Student: Which surface of the target, a bacterial Sm domain-containing protein, does this antibody Fv cover? These are the starting sequences.

Target: MLKKQTLFDDFLRGLLEENADVSIFLINGVRLQGWLDAFDDQVIILKGDLMQLVFRHAVSTVVPNKNVAIPELSKGARV

Antibody: VH: EVKLVESGGGLVKPGGSLKLSCAASGFTLSKFIMSWVRQTADKRLEWVASIDVMNDILYSGSVKGRFTISRDIARNILYLQMSSLRSEDTAMYYCARRRFTIYAIDHWGQGTLVTVSS VL: DVVVTQTPLSLPVSLGDQASISCRSSEVLENEYGNTYLEWYLQKPGQSPKLLIYKVSDRYPGVPDRFSGSGSGTDFTLKISRVEAEDLGVYYCFDVHDDYHKFGGGTKLEIK

Predicted structure:
Amino acid sequence: MLKKQTLFDDFLRGLLEENADVSIFLINGVRLQGWLDAFDDQVIILKGDLMQLVFRHAVSTVVPNKNVAIPELSKGARV
Amino acid sequence: EVKLVESGGGLVKPGGSLKLSCAASGFTLSKFIMSWVRQTADKRLEWVASIDVMNDILYSGSVKGRFTISRDIARNILYLQMSSLRSEDTAMYYCARRRFTIYAIDHWGQGTLVTVSS
Amino acid sequence: DVVVTQTPLSLPVSLGDQASISCRSSEVLENEYGNTYLEWYLQKPGQSPKLLIYKVSDRYPGVPDRFSGSGSGTDFTLKISRVEAEDLGVYYCFDVHDDYHKFGGGTKLEIK
């Protein structure tokens, strides 16, 4: 059974593959900086000087510090 | 430099088991979709299994229930545990890196030969 | 189940000829967003396969512009405008769909 893909997942996959530097803005206004080390459907692991576990439900905006090519989505997994 | 080096192939009898390894260097394998692809003596290619960055796993119908793909993230190694081997599993097994941003396999290893024979 | 048929199985050429290889899928490859993920690989003798074309028509970096991919729906073509000795080997198309992935049977490009 293929897992449903989302635009958010695909954005994160692109950032992960490219080792992009990102700012993650939380819904409470806090800004975190680093690069993605891993993610799943609940959390993002953000790495910098420290490693931070970021809950996806607390994220407002993810801003890469440089342009990252994000391919168009397809329905279903490309596993 | 991106490198993929497979090992663990050999001769095994039908019904036997074998564990393949793929050592990755030059990149972090947990950040990519990793696959096993096999090539039979007639040169046909067959996708075997894949594991993605979120640990979702997909198997071809021909190996589902018999093969297990896994990885050791700390050591940067991809595995294929093969069980209940059959003669039709005889093939050169390649480790492959699929890039999400192009939706294609951009690097293949050299392969490791698995022969299933009485 | 999806069947991917590649023709011809063998394609003898002279150097400098144009070559054309067909890949046909039993199901339409275009997804609901209008994207088609059809790839072409070359395996030279004694080597692992290497990527030539992805997403039907996009050349992988370093691939000469004499290689071109085209097609839509169920029918796809790889063309080589002027075959060189380094182009000899076996060509595979690769169809990535939902819960299965299928290679074509291969086309051997060889000197006649």

Tutor: It covers a helix bearing Arg13, Glu17 and Glu18, the neighbouring strand around Leu36 to Phe39, and the tail ending at Val79. Numbering is sequential along each chain, not by an antibody scheme. All structures and effects on binding here are computed, not measured.

Student: The first step is heavy Arg98→Gly, in CDR-H3. What happens when a residue with no steady target contact goes?

Tutor: There is a large predicted loss, and the complex cannot be placed reliably. Contacts don't explain it; perhaps the long side chain supports the loop, which glycine leaves too flexible.

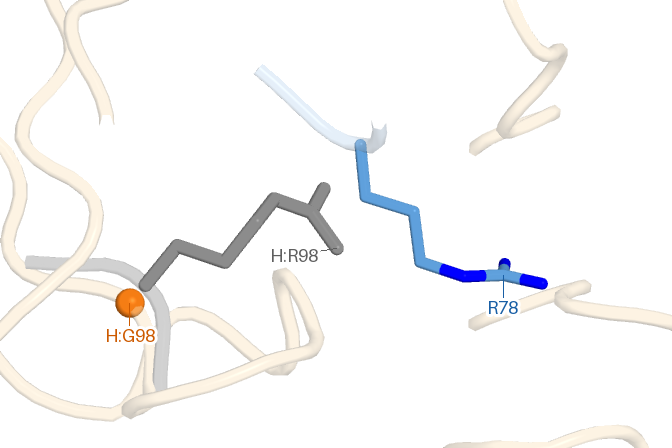
Heavy Arg98→Gly, laid onto the earlier pose near target Arg78, with the old side chain gray, the new one orange and target residues blue. Here and below, any dashes link polar atoms that lie close in one sampled model; the text follows the consensus of the predictions, so the two can differ.

Student: Heavy Phe100 lies against target Asp10, Arg13, Gly14 and Pro71, and its backbone hydrogen-bonds to Glu17. What about Phe100→Ile?

Tutor: Predicted affinity falls. Isoleucine keeps only Arg13 and the backbone bond, though heavy Tyr103 gains a hydrogen bond to target Asp10. A flat ring probably fits better over the space that Gly14 leaves on the helix.

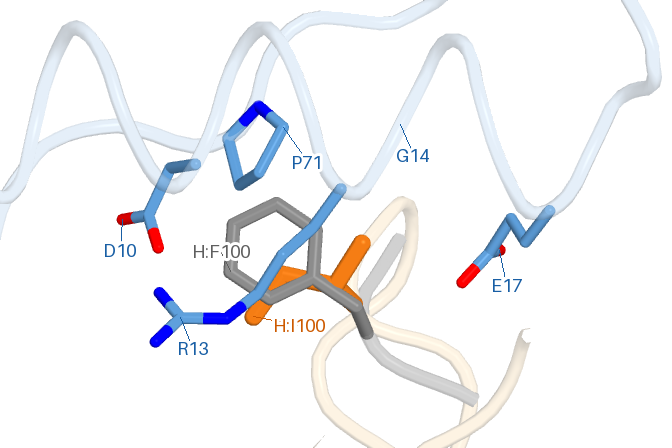
Heavy Phe100→Ile, with target Asp10, Arg13, Gly14, Glu17 and Pro71.

Student: And heavy Phe100→Leu, at that same spot between helix and tail?

Tutor: Predicted affinity falls sharply, with no dependable binding arrangement. Being hydrophobic is apparently not enough here.

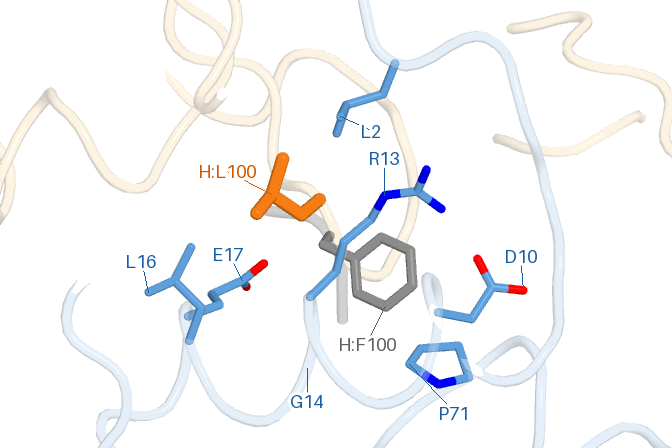
Heavy Phe100→Leu, with target Asp10, Arg13, Gly14, Glu17 and Pro71.

Student: In CDR-H2, heavy Asp52 forms a salt bridge with target Arg13. How does Asp52→Leu fare?

Tutor: It brings a large predicted loss and leaves the docking uncertain. Leucine is similar in shape but uncharged, so Arg13 likely needs its acidic partner.

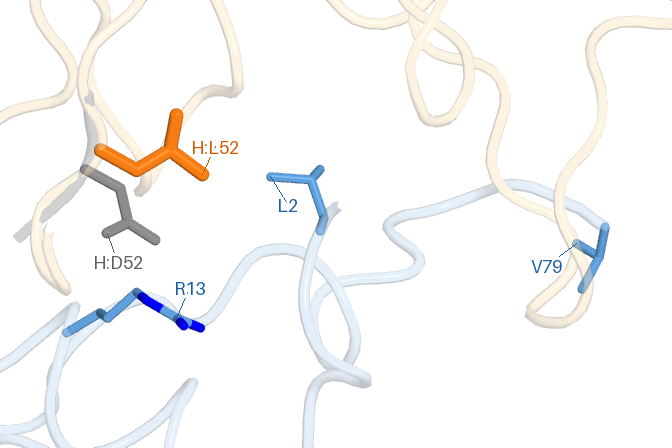
Heavy Asp52→Leu, with target Leu2, Arg13 and Val79.

Student: Heavy Thr101 touches target Glu17 and hydrogen-bonds to it through both side chain and backbone. What does Thr101→Leu do?

Tutor: It is predicted to boost binding, and joins the best design so far. Leucine keeps the backbone bond and rests against target Gly14, Glu17, Glu18 and Val68. Heavy Phe100 reaches target Ile70, and light Glu32 and Asp98 meet target Ser74, while heavy Asp56 loses its salt bridge to target Lys3. Nonpolar carbon seems to suit this spot better than a hydroxyl, since even glutamates have carbon stems to lean on.

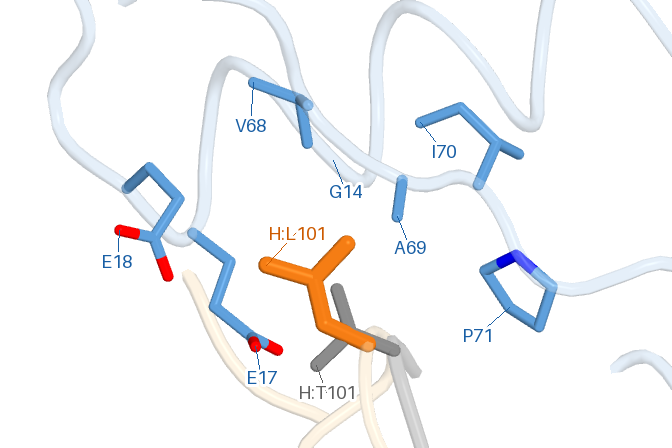
Heavy Thr101→Leu, with target Gly14, Glu17, Glu18 and Val68.

Student: Next door, heavy Arg99 makes salt bridges with target Glu17 and Glu18. What follows from Arg99→Asn?

Tutor: Predicted affinity decreases steeply, and no trustworthy complex emerges. Asparagine is short and neutral, so it presumably can neither span nor balance that acidic pair.

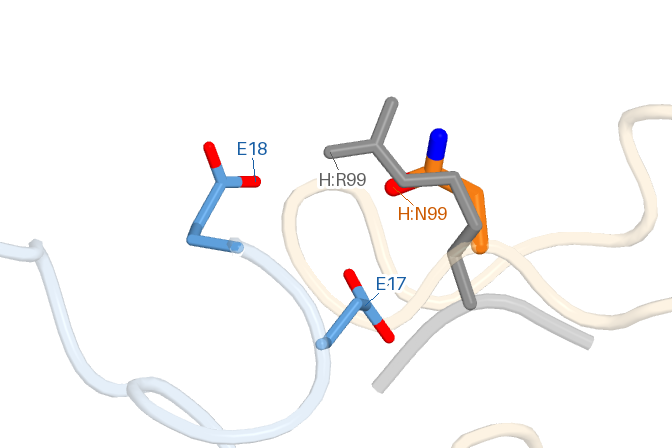
Heavy Arg99→Asn, laid onto the earlier pose, with target Glu17 and Glu18.

Student: Heavy Leu101 now meets target Gly14, Glu17, Glu18 and Val68. Suppose Leu101→Val?

Tutor: Predicted affinity is about unchanged, and leucine stays. Valine retains just Glu18 and the backbone bond to Glu17. Heavy Phe100 loses target Gly14 and Ile70, while heavy Ile33 gains target Val79. So a modest nonpolar side chain may matter more than leucine's extra reach.

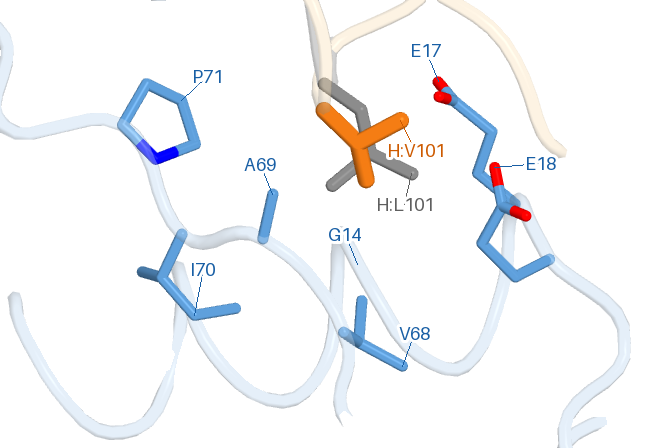
Heavy Leu101→Val, with target Gly14, Glu17, Glu18 and Val68.

Student: In CDR-L3, light His101 hydrogen-bonds to the backbone of target Val79. What about His101→Phe?

Tutor: That gives a predicted gain and is carried forward. The hydrogen bond goes, and the ring sits against Val79 instead. Heavy Ile33 also touches that valine, and heavy Met54 reaches target Arg13. A nonpolar enclosure for Val79 is probably worth more than the bond.

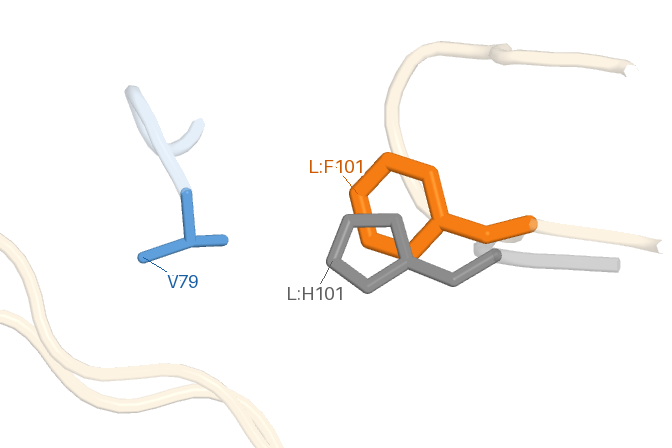
Light His101→Phe, with target Val79.

Student: In CDR-H1, heavy Phe32 leans on target Glu17. How does Phe32→Ile compare?

Tutor: Predicted affinity drops a long way. Isoleucine still touches Glu17, but the antibody shifts: heavy Ile33, Ser50 and Asp52 lose target Val79, while heavy Tyr103 meets target Pro71. The ring may help set the whole docking geometry.

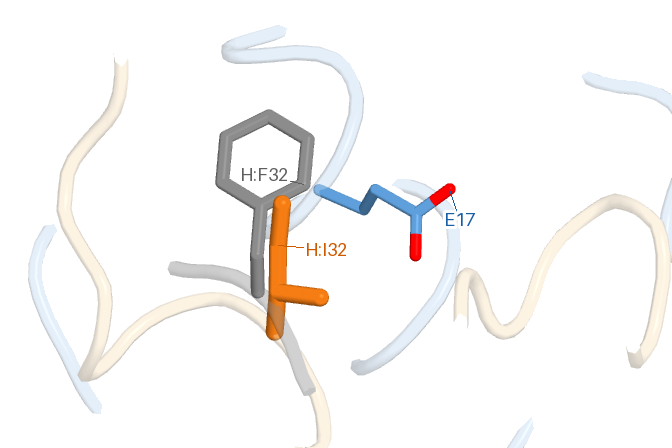
Heavy Phe32→Ile, with target Glu17.

Student: Heavy Lys31 touches target Leu16 and Asp37, and hydrogen-bonds to Asn19 and the Leu36 backbone. What does Lys31→Val give?

Tutor: A large predicted loss, without a settled position for the antibody. Valine has no amino group, so it cannot make the bonds that seem to anchor this edge.

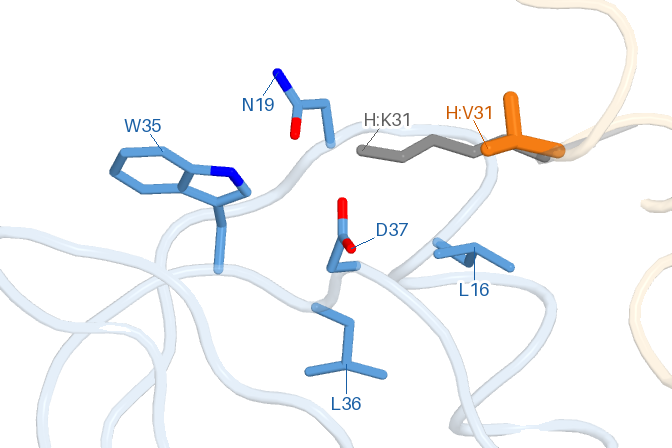
Heavy Lys31→Val, with target Leu16, Asn19, Leu36 and Asp37.

Student: In CDR-L1, light Tyr33 rests against target Glu72 and Leu73. And Tyr33→Met?

Tutor: This is predicted to diminish binding. Methionine only grazes Glu72, Leu73 and Ser74. Heavy Ile33 and Asp52 also lose target Val79, and heavy Phe100 loses target Ile70. A broad, rigid ring likely steadies the tail better than a flexible chain.

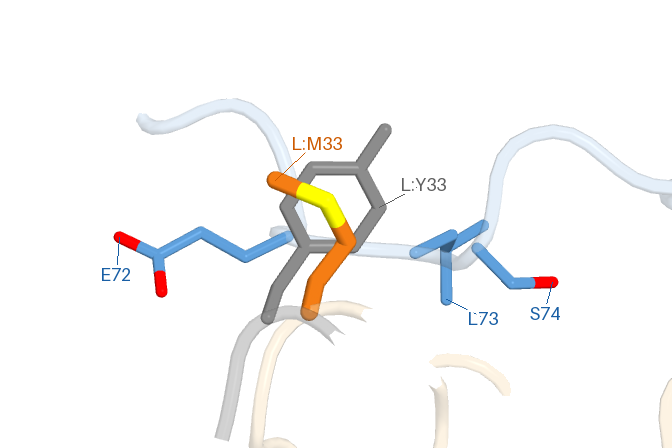
Light Tyr33→Met, with target Glu72, Leu73 and Ser74.

Student: Back to heavy Leu101, between the target's helix and Val68. What does Leu101→Trp do?

Tutor: Predicted affinity decreases greatly. Tryptophan merely brushes Glu17, and the antibody moves. Heavy Tyr103 and light Tyr33 hydrogen-bond to target Gln5, while heavy Lys31 loses target Asp37 and heavy Ile33 and Ser50 lose target Val79. The site takes valine or leucine, but the double ring appears too bulky.

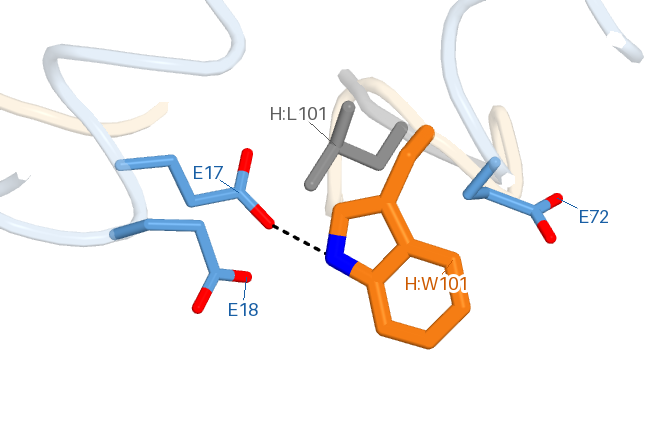
Heavy Leu101→Trp, with the old binder laid onto the new pose beside target Glu17, Glu18 and Glu72.

Student: Heavy Arg98 by now lightly touches target Glu17 and Val79. What about Arg98→Lys?

Tutor: Predicted affinity rises, and lysine enters the best design so far. It lies against Val79 and hydrogen-bonds to its backbone, and heavy Tyr103 reaches that valine too. Unlike glycine, lysine preserves length and charge, and its slimmer tip may fit the end of the tail better than arginine's.

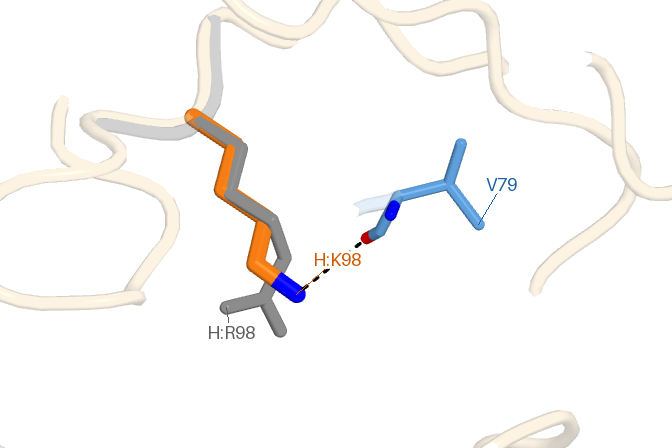
Heavy Arg98→Lys, with target Val79.

Student: Heavy Phe100 now touches target Ile70, Leu73 and Arg78 as well as its original partners. How does Phe100→Leu fare in this setting?

Tutor: Again the predicted loss is large and the placement unreliable. The changes made since do not compensate, which suggests the ring is central to holding helix and tail together.

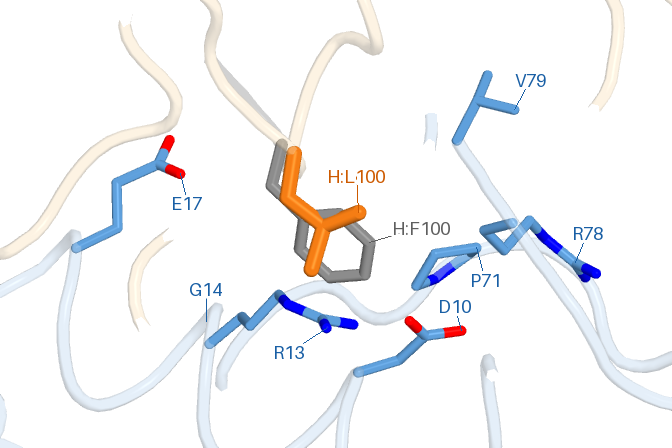
Heavy Phe100→Leu, with target Asp10, Arg13, Gly14, Glu17, Pro71 and Arg78.

Student: Heavy Tyr103 lies against target Leu73, Arg78 and Val79. What happens with Tyr103→Leu?

Tutor: Predicted affinity decreases. Leucine touches Leu73 and Ala77 but misses the other residues. Light Val96 and Asp98 pick up target Ala77 and Gly76 respectively, yet heavy Asp52 and Lys98 lose contact with target Val79, and heavy Val53 with target Arg13. The tail seems to settle less favorably without the ring.

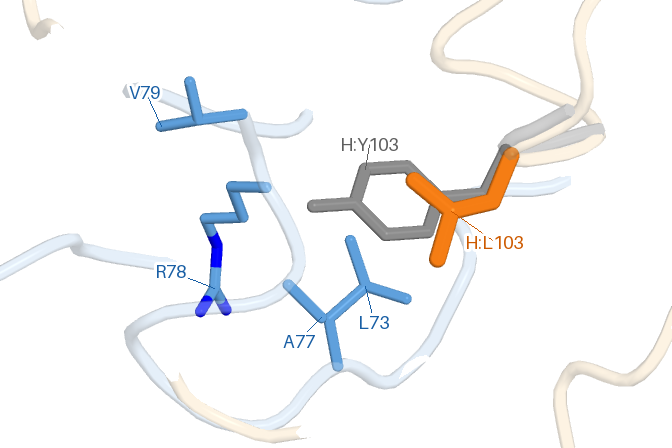
Heavy Tyr103→Leu, with target Leu73, Ala77, Arg78 and Val79.

Student: And heavy Lys31→Leu, where lysine bonds to target Asn19 and Leu36?

Tutor: It is predicted to diminish binding severely, leaving no credible arrangement. Leucine is longer than valine but fares similarly, which points to the charged, hydrogen-bonding tip as the missing feature.

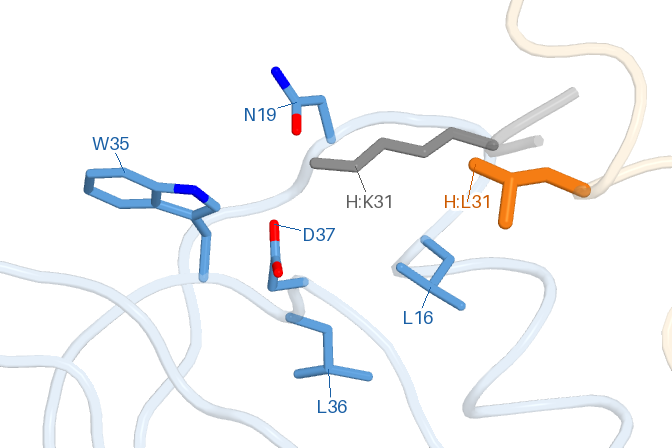
Heavy Lys31→Leu, with target Leu16, Asn19, Leu36 and Asp37.

Student: Heavy Asp56 only skims target Arg13 and Val79. What of Asp56→Thr?

Tutor: Predicted affinity holds about level, so aspartate remains. Threonine has faint contact with target Ala77 and Val79, while heavy Val53 loses target Arg13 and heavy Tyr103 loses Val79. This position looks peripheral, and its charge dispensable.

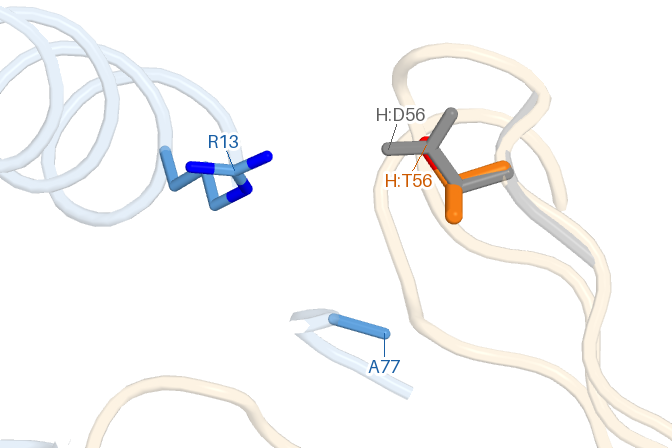
Heavy Asp56→Thr, with target Arg13 and Ala77.

Student: What about heavy Tyr103→Glu, again beside target Leu73, Arg78 and Val79?

Tutor: There is a large predicted loss. Glutamate hardly reaches target Pro71 and Ser74, and forms no salt bridge with Arg78. Heavy Lys31 loses target Asp37, and heavy Ile33 and Asp52 lose Val79. With leucine costing less, the site appears to want nonpolar surface, preferably a ring.

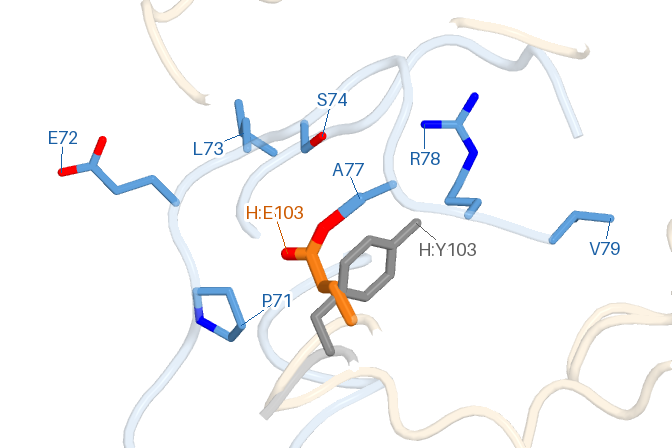
Heavy Tyr103→Glu, with target Pro71, Leu73, Ser74, Arg78 and Val79.

Student: Which design comes out best overall?

Tutor: The one combining heavy Thr101→Leu, light His101→Phe and heavy Arg98→Lys. Its predicted affinity is far above the starting design's, and its interface is modelled with confidence.

Its sequences are: VH: EVKLVESGGGLVKPGGSLKLSCAASGFTLSKFIMSWVRQTADKRLEWVASIDVMNDILYSGSVKGRFTISRDIARNILYLQMSSLRSEDTAMYYCARKRFLIYAIDHWGQGTLVTVSS VL: DVVVTQTPLSLPVSLGDQASISCRSSEVLENEYGNTYLEWYLQKPGQSPKLLIYKVSDRYPGVPDRFSGSGSGTDFTLKISRVEAEDLGVYYCFDVHDDYFKFGGGTKLEIK

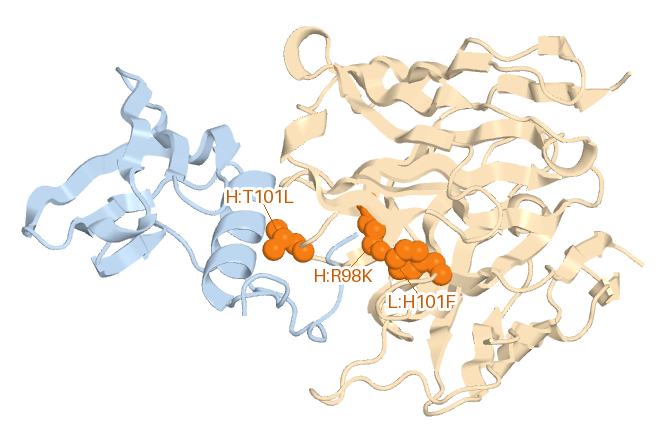
The whole final complex, with the target pale blue, the binder pale orange and the side chains that differ from the start as orange spheres.

Student: So what does this target want from a binder?

Tutor: Along the helix and strand, the predictions favor matched polar partners: an acid at heavy 52 for target Arg13, arginine at heavy 99 for target Glu17 and Glu18, and lysine at heavy 31 for target Asn19 and the Leu36 backbone. They favor aromatic rings at heavy 32 beside Glu17 and at heavy 100 between helix and tail, with leucine or valine at heavy 101.

For the target's tail, they favor tyrosines at light 33 and heavy 103 around Leu73, and phenylalanine at light 101 with lysine at heavy 98 around Val79. Heavy 56 seems more forgiving. They argue against trading those rings for aliphatic side chains, neutralizing the charged anchors, or placing glycine at heavy 98, tryptophan at heavy 101 or an acid at heavy 103.